Student: The target is the pentacotripeptide-repeat region of a PRORP domain-containing protein from rosids.

Its sequence is: MNVIIFCSPLYDEIITLCLDLGELDGAIAIVADMETTGITVPDQTLDKVISARQSNESPRLEHEEPPSSSESS

The starting design is a 76-residue minibinder: SPRERAARAFVALMLHIFAVLARNGLSARSIGRIASRFIRRKKREYAGVPGGDHFIRMIERATPRFIGEKEARERQ

Where is the binding site?

Tutor: It is a mostly helical surface, where target L10, Y11, I14, L17, C18, L21 and I30 form a hydrophobic patch bordered by acidic E13, E23 and D33. The binder covers it with helices 1 and 2. All structures and binding outcomes here come from computer prediction, not measurement.

Student: In the binder's loop, L26 rests against target E23 and G26. What does L26->V do?

Tutor: It is predicted to be harmless. The shorter valine hardly reaches either residue, suggesting that this packing matters little. The starting design remains the parent, which changes only when a mutant improves on it.

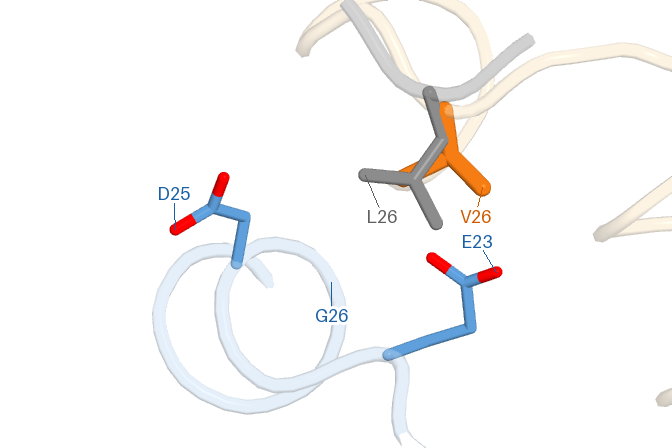
L26->V is shown with the old side chain in gray, the new one in orange, and target E23, D25 and G26 in blue. Only one of the repeated predictions is pictured each time, with dashes for its possible hydrogen bonds; the text goes by what most predictions agree on, which may be fewer bonds.

Student: On helix 1, L13 touches target C7, L10 and Y11, while I17 touches target L10, Y11, I14 and I30. What about L13->W/I17->L?

Tutor: Predicted binding is about the same. Both positions keep their partners, the tryptophan adds target V3, and binder V20 reaches target I30. Staying hydrophobic probably preserves the fit.

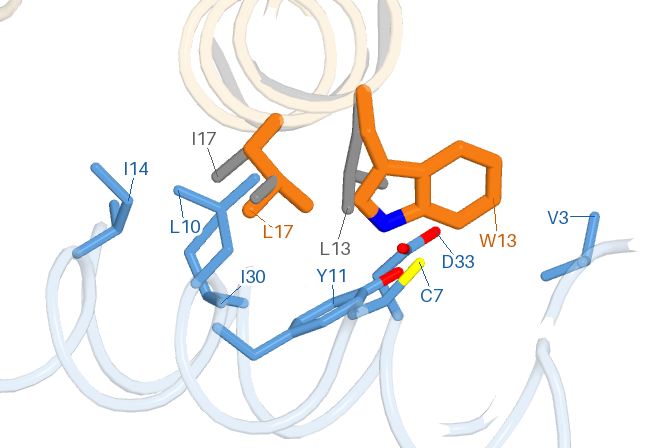
L13->W/I17->L is shown with target V3, C7, L10, Y11, I14, I30 and D33.

Student: S30 on helix 2 hydrogen-bonds to target E23. How does S30->A fare?

Tutor: There is no predicted gain or loss. Alanine still lies against E23 without the hydrogen bond, so that bond seems dispensable.

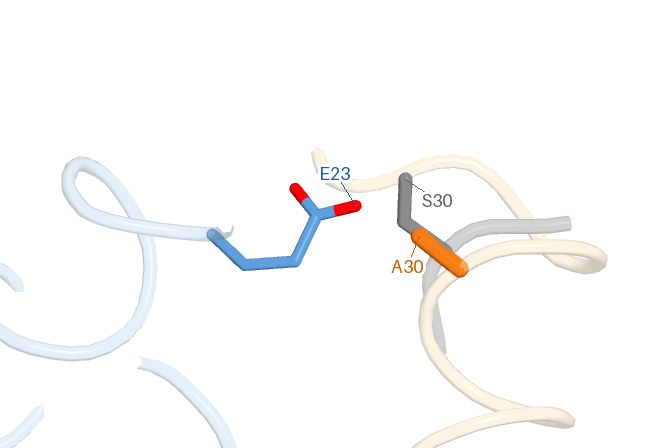
S30->A is shown beside target E23.

Student: Binder F18 contacts target I14, and binder R41 grazes target E13 and L17. What happens with F18->N/R41->L?

Tutor: The pair is predicted to weaken binding. L41 settles against target L17, but N18 has no stable partner, and binder I17, L21 and I34 each lose a contact, though I34 gains target I14. A polar asparagine may loosen the hydrophobic cluster, but either replacement could be responsible.

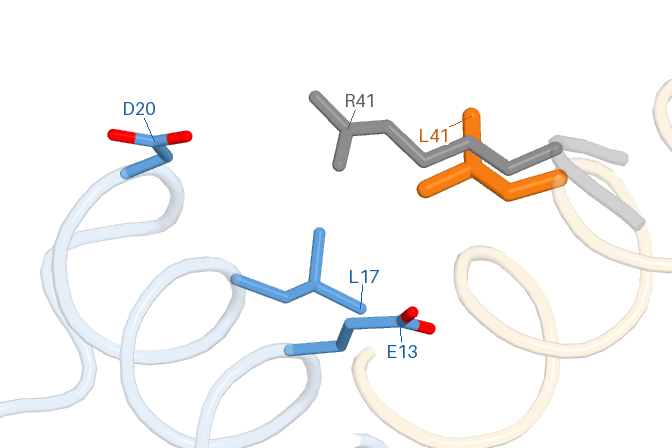
R41->L is shown with target E13, L17 and D20.

Student: On helix 1, F10 meets target L10, and L21 meets target C18, G26 and I30. And F10->I/L21->F?

Tutor: That mutant is predicted to bind more weakly. Both new residues keep those partners, yet binder I17 loses target L10 and binder F18 loses target I14. Perhaps the altered shapes shift how the helix sits.

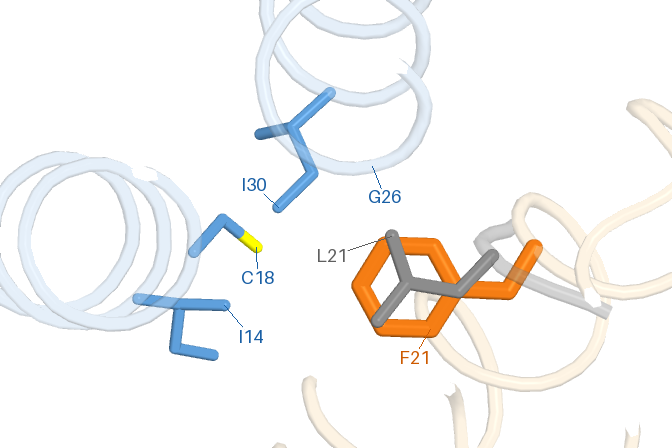
L21->F is shown with target I14, C18, G26 and I30.

Student: R37 on helix 2 lies along target L17 and L21. Does R37->H matter?

Tutor: It is predicted to be harmless. Histidine retains only target L21, so the arginine's reach to L17 appears to add little.

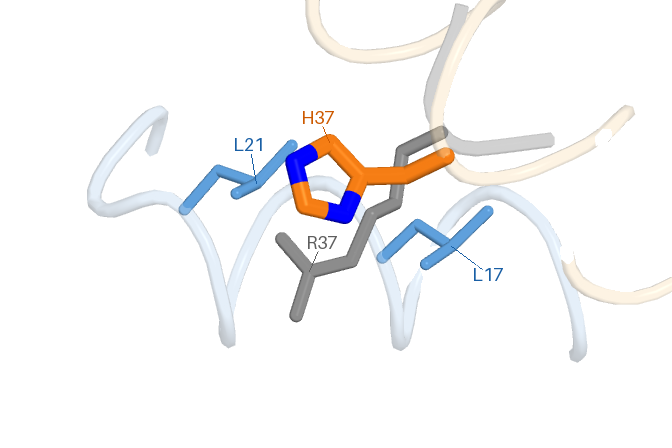
R37->H is shown beside target L17 and L21.

Student: Binder I17 sits among target L10, Y11, I14 and I30, and binder F38 covers target L10, E13, I14 and L17. What comes of I17->F/F38->K?

Tutor: A large predicted loss. F17 keeps its partners, while K38 forms a salt bridge with target E13 but leaves L10. Binder F10, L13 and F18 also lose contacts, although M14 and V20 gain some. Extra bulk and a charge on the hydrophobic patch could both contribute.

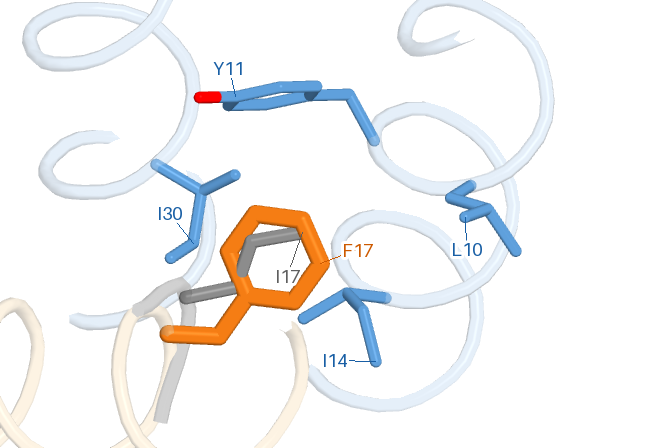
I17->F is shown with target L10, Y11, I14 and I30.

Student: Binder E45 lies near target E13, another negative charge. What about E45->A?

Tutor: Predicted binding hardly changes. Alanine makes no lasting target contact, and the repulsion it removes is probably weak.

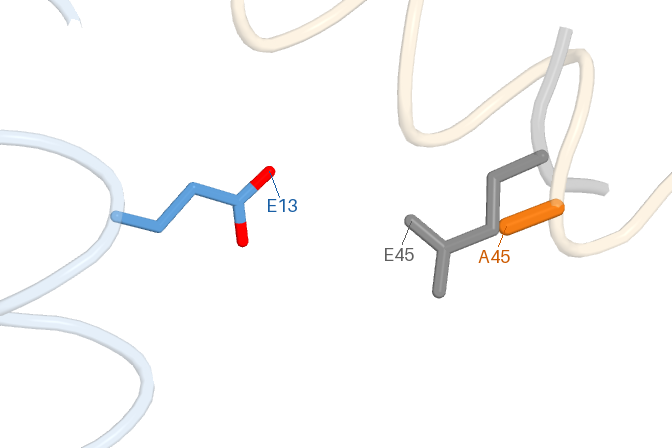
E45->A is shown with target E13.

Student: Binder F10 leans on target L10, and binder R33 on target L21. How does F10->Y/R33->S do?

Tutor: It is predicted to bind much like the parent. Tyrosine keeps a ring against L10, while serine only brushes L21, hinting that the arginine's contact is minor.

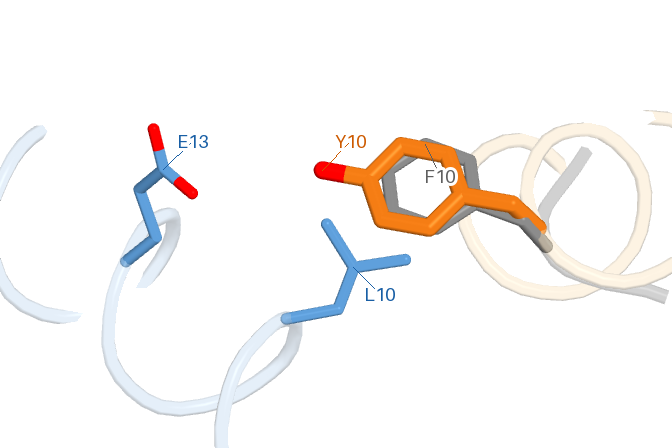
F10->Y is shown with target L10 and E13.

Student: R33->Y/F38->Q changes that same arginine, plus the phenylalanine over target L10, E13, I14 and L17. What follows?

Tutor: This is predicted to diminish binding. Y33 still touches target L21, but Q38 loses target I14 and L17, and binder K42 loses its salt bridge to target E13. Polar glutamine likely covers the patch poorly, though no mutant changes position 38 alone.

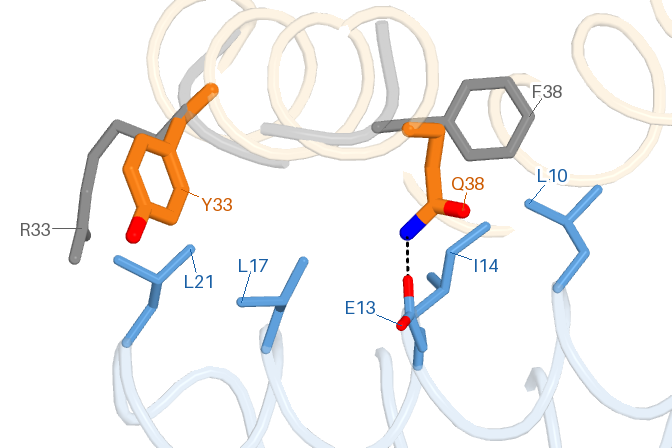
R33->Y/F38->Q is shown with target L10, E13, I14, L17 and L21, the old binder overlaid on the new pose.

Student: What does F10->Y do alone, at the contact with target L10?

Tutor: It is predicted to be harmless. The contact persists, so either aromatic ring seems to serve.

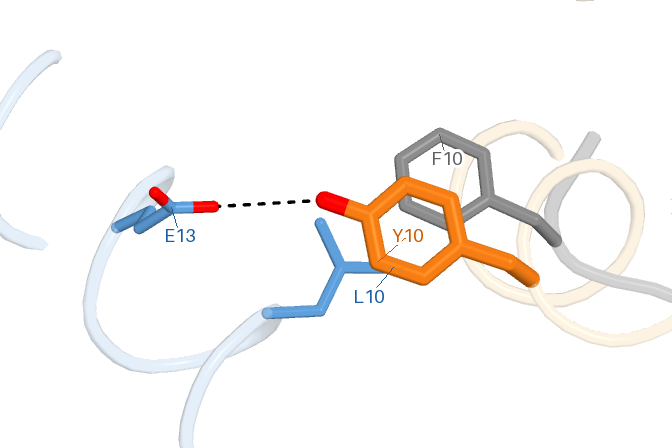
F10->Y is shown beside target L10 and E13.

Student: And R33->G, which removes a side chain resting on target L21?

Tutor: The prediction is essentially unchanged. Glycine scarcely meets L21, further evidence that position 33 contributes little.

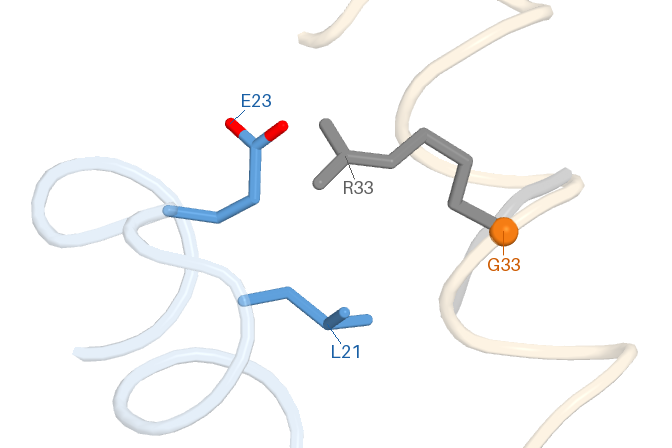
R33->G is shown with target L21 and E23.

Student: V20 on helix 1 touches target A29 and D33. What does V20->R bring?

Tutor: It is predicted to be harmful. Arginine forms a salt bridge with D33 but leaves A29, and binder H16 stops packing against D33. The new charge pair apparently cannot make up for the close fit around a small side chain.

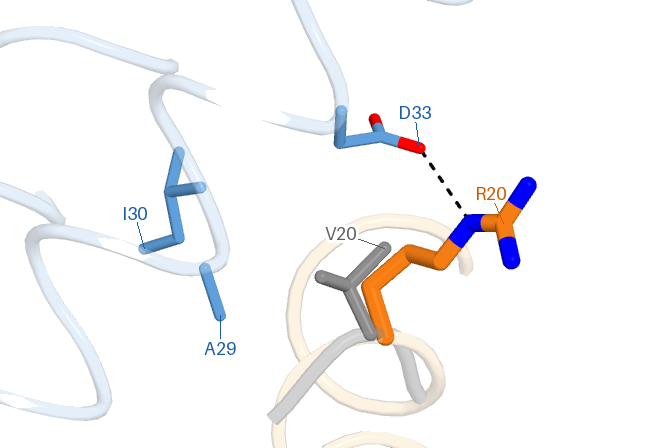
V20->R is shown with target A29, I30 and D33.

Student: Binder R3 has no stable target contact, while S30 has its hydrogen bond to target E23. What about R3->E/S30->A?

Tutor: Together they are predicted to be neutral. E3 stays off the target and A30 still touches E23, consistent with S30->A alone.

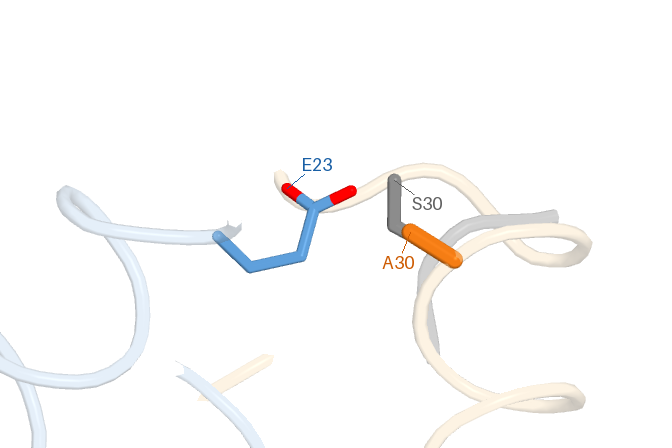
S30->A is shown next to target E23.

Student: How about I17->P, at the binder position facing target L10, Y11, I14 and I30?

Tutor: That is a predicted loss. Proline no longer reaches I30, and binder L13 trades target L10 and Y11 for V3. Proline lacks the backbone hydrogen needed for helical bonding, so it probably distorts helix 1.

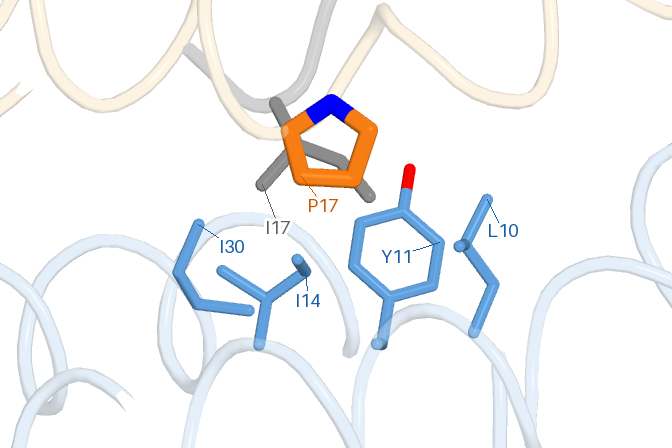
I17->P is shown with target L10, Y11, I14 and I30.

Student: G68 on helix 3 has no regular contact with the target. What does G68->A do?

Tutor: It is predicted to strengthen binding, and this mutant becomes the parent. Alanine also stays off the target, and binder F18 loses target I14, so the contacts do not explain the gain. Alanine favors helices more than glycine does and may steady the fold.

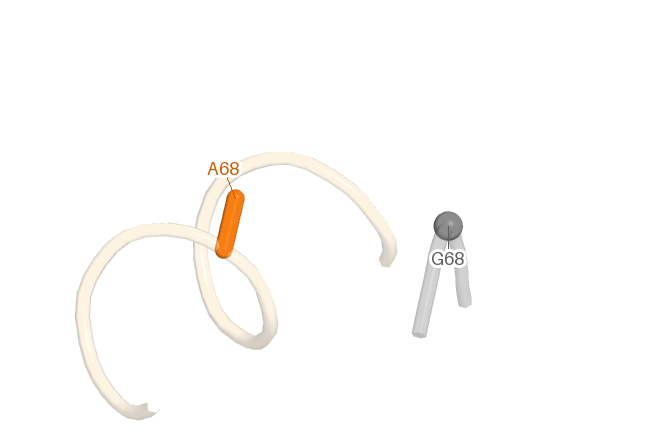
G68->A is shown with the old binder overlaid on the new pose and no target residue close enough to draw.

Student: T63 and K70, also on helix 3, lack stable target contacts. What if T63->V/K70->V is added to this parent?

Tutor: The mutant is predicted to bind more tightly, and both replacements are carried forward. Neither valine engages the target, but binder F18 regains target I14 and binder V20 adds target I30. The effect may pass through the binder's fold, and neither replacement can be credited alone.

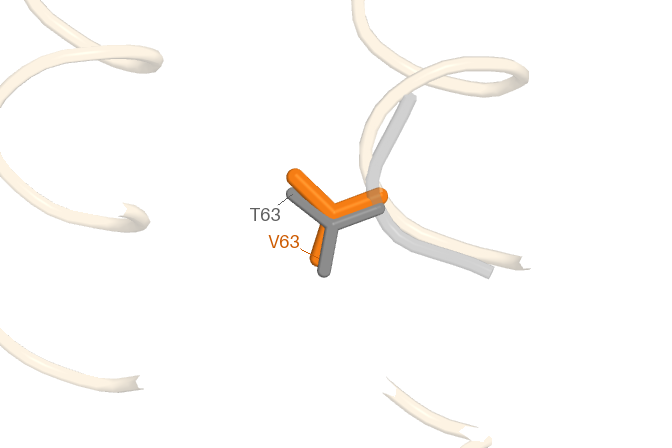
T63->V is shown with no target residue close enough to draw.

Student: Binder R3 still has no lasting target contact. What does R3->E do on this parent?

Tutor: It is predicted to be harmless, and the parent stays. Glutamate also finds no target partner, which may be why reversing the charge matters little.

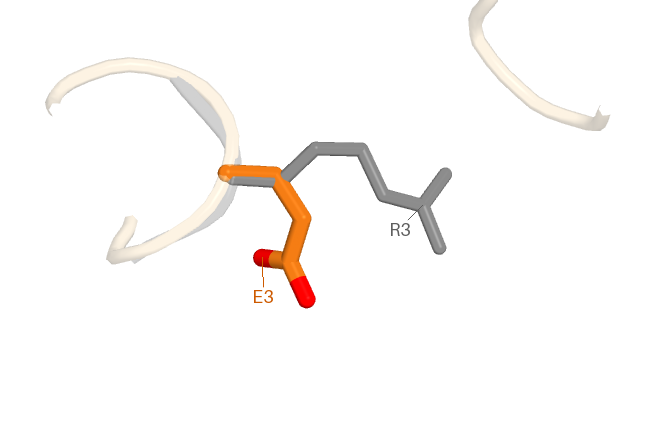
R3->E is shown with no target residue near enough to draw.

Student: Which design is best overall?

Tutor: The one carrying T63->V/G68->A/K70->V, a large predicted gain over the start, with a confidently modelled interface.

Its sequence is: SPRERAARAFVALMLHIFAVLARNGLSARSIGRIASRFIRRKKREYAGVPGGDHFIRMIERAVPRFIAEVEARERQ

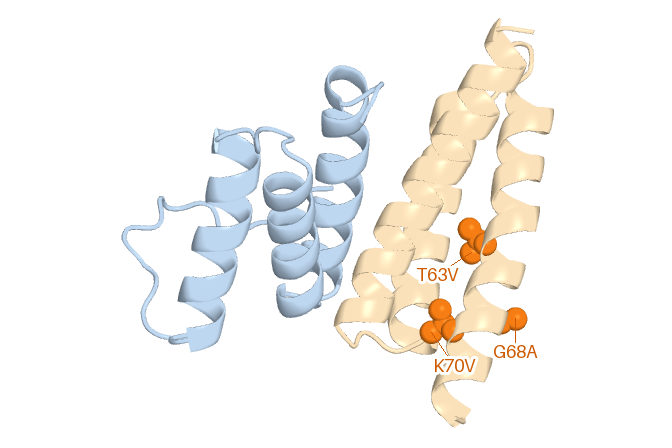
The final complex shows the target in pale blue and the binder in pale orange, with T63->V/G68->A/K70->V as orange spheres.

Student: So what does this target want from a binder?

Tutor: The predictions favor hydrophobic coverage of target L10, Y11, I14, L17 and I30. Binder F10, L13, I17, F18 and L21 provide it from helix 1, with I34 and F38 alongside on helix 2. They favor aliphatic side chains at 17 and 21, a compact one at 20, and rings at 10, 18 and 38, though much of that evidence comes from paired replacements. Position 13 has room for tryptophan.

Around the patch, binder H16 hydrogen-bonds to target D33, and binder R41 and K42 form salt bridges with target E13. Binder positions 26, 30, 33, 37 and 45 tolerate the replacements tried.

The predictions disfavor proline at 17, arginine at 20, and mutants with polar residues at 18 or 38 or phenylalanine at 17 or 21. They favor keeping the hydrophobic face intact and supporting it from helix 3, with alanine at 68 and the valine pair at 63 and 70.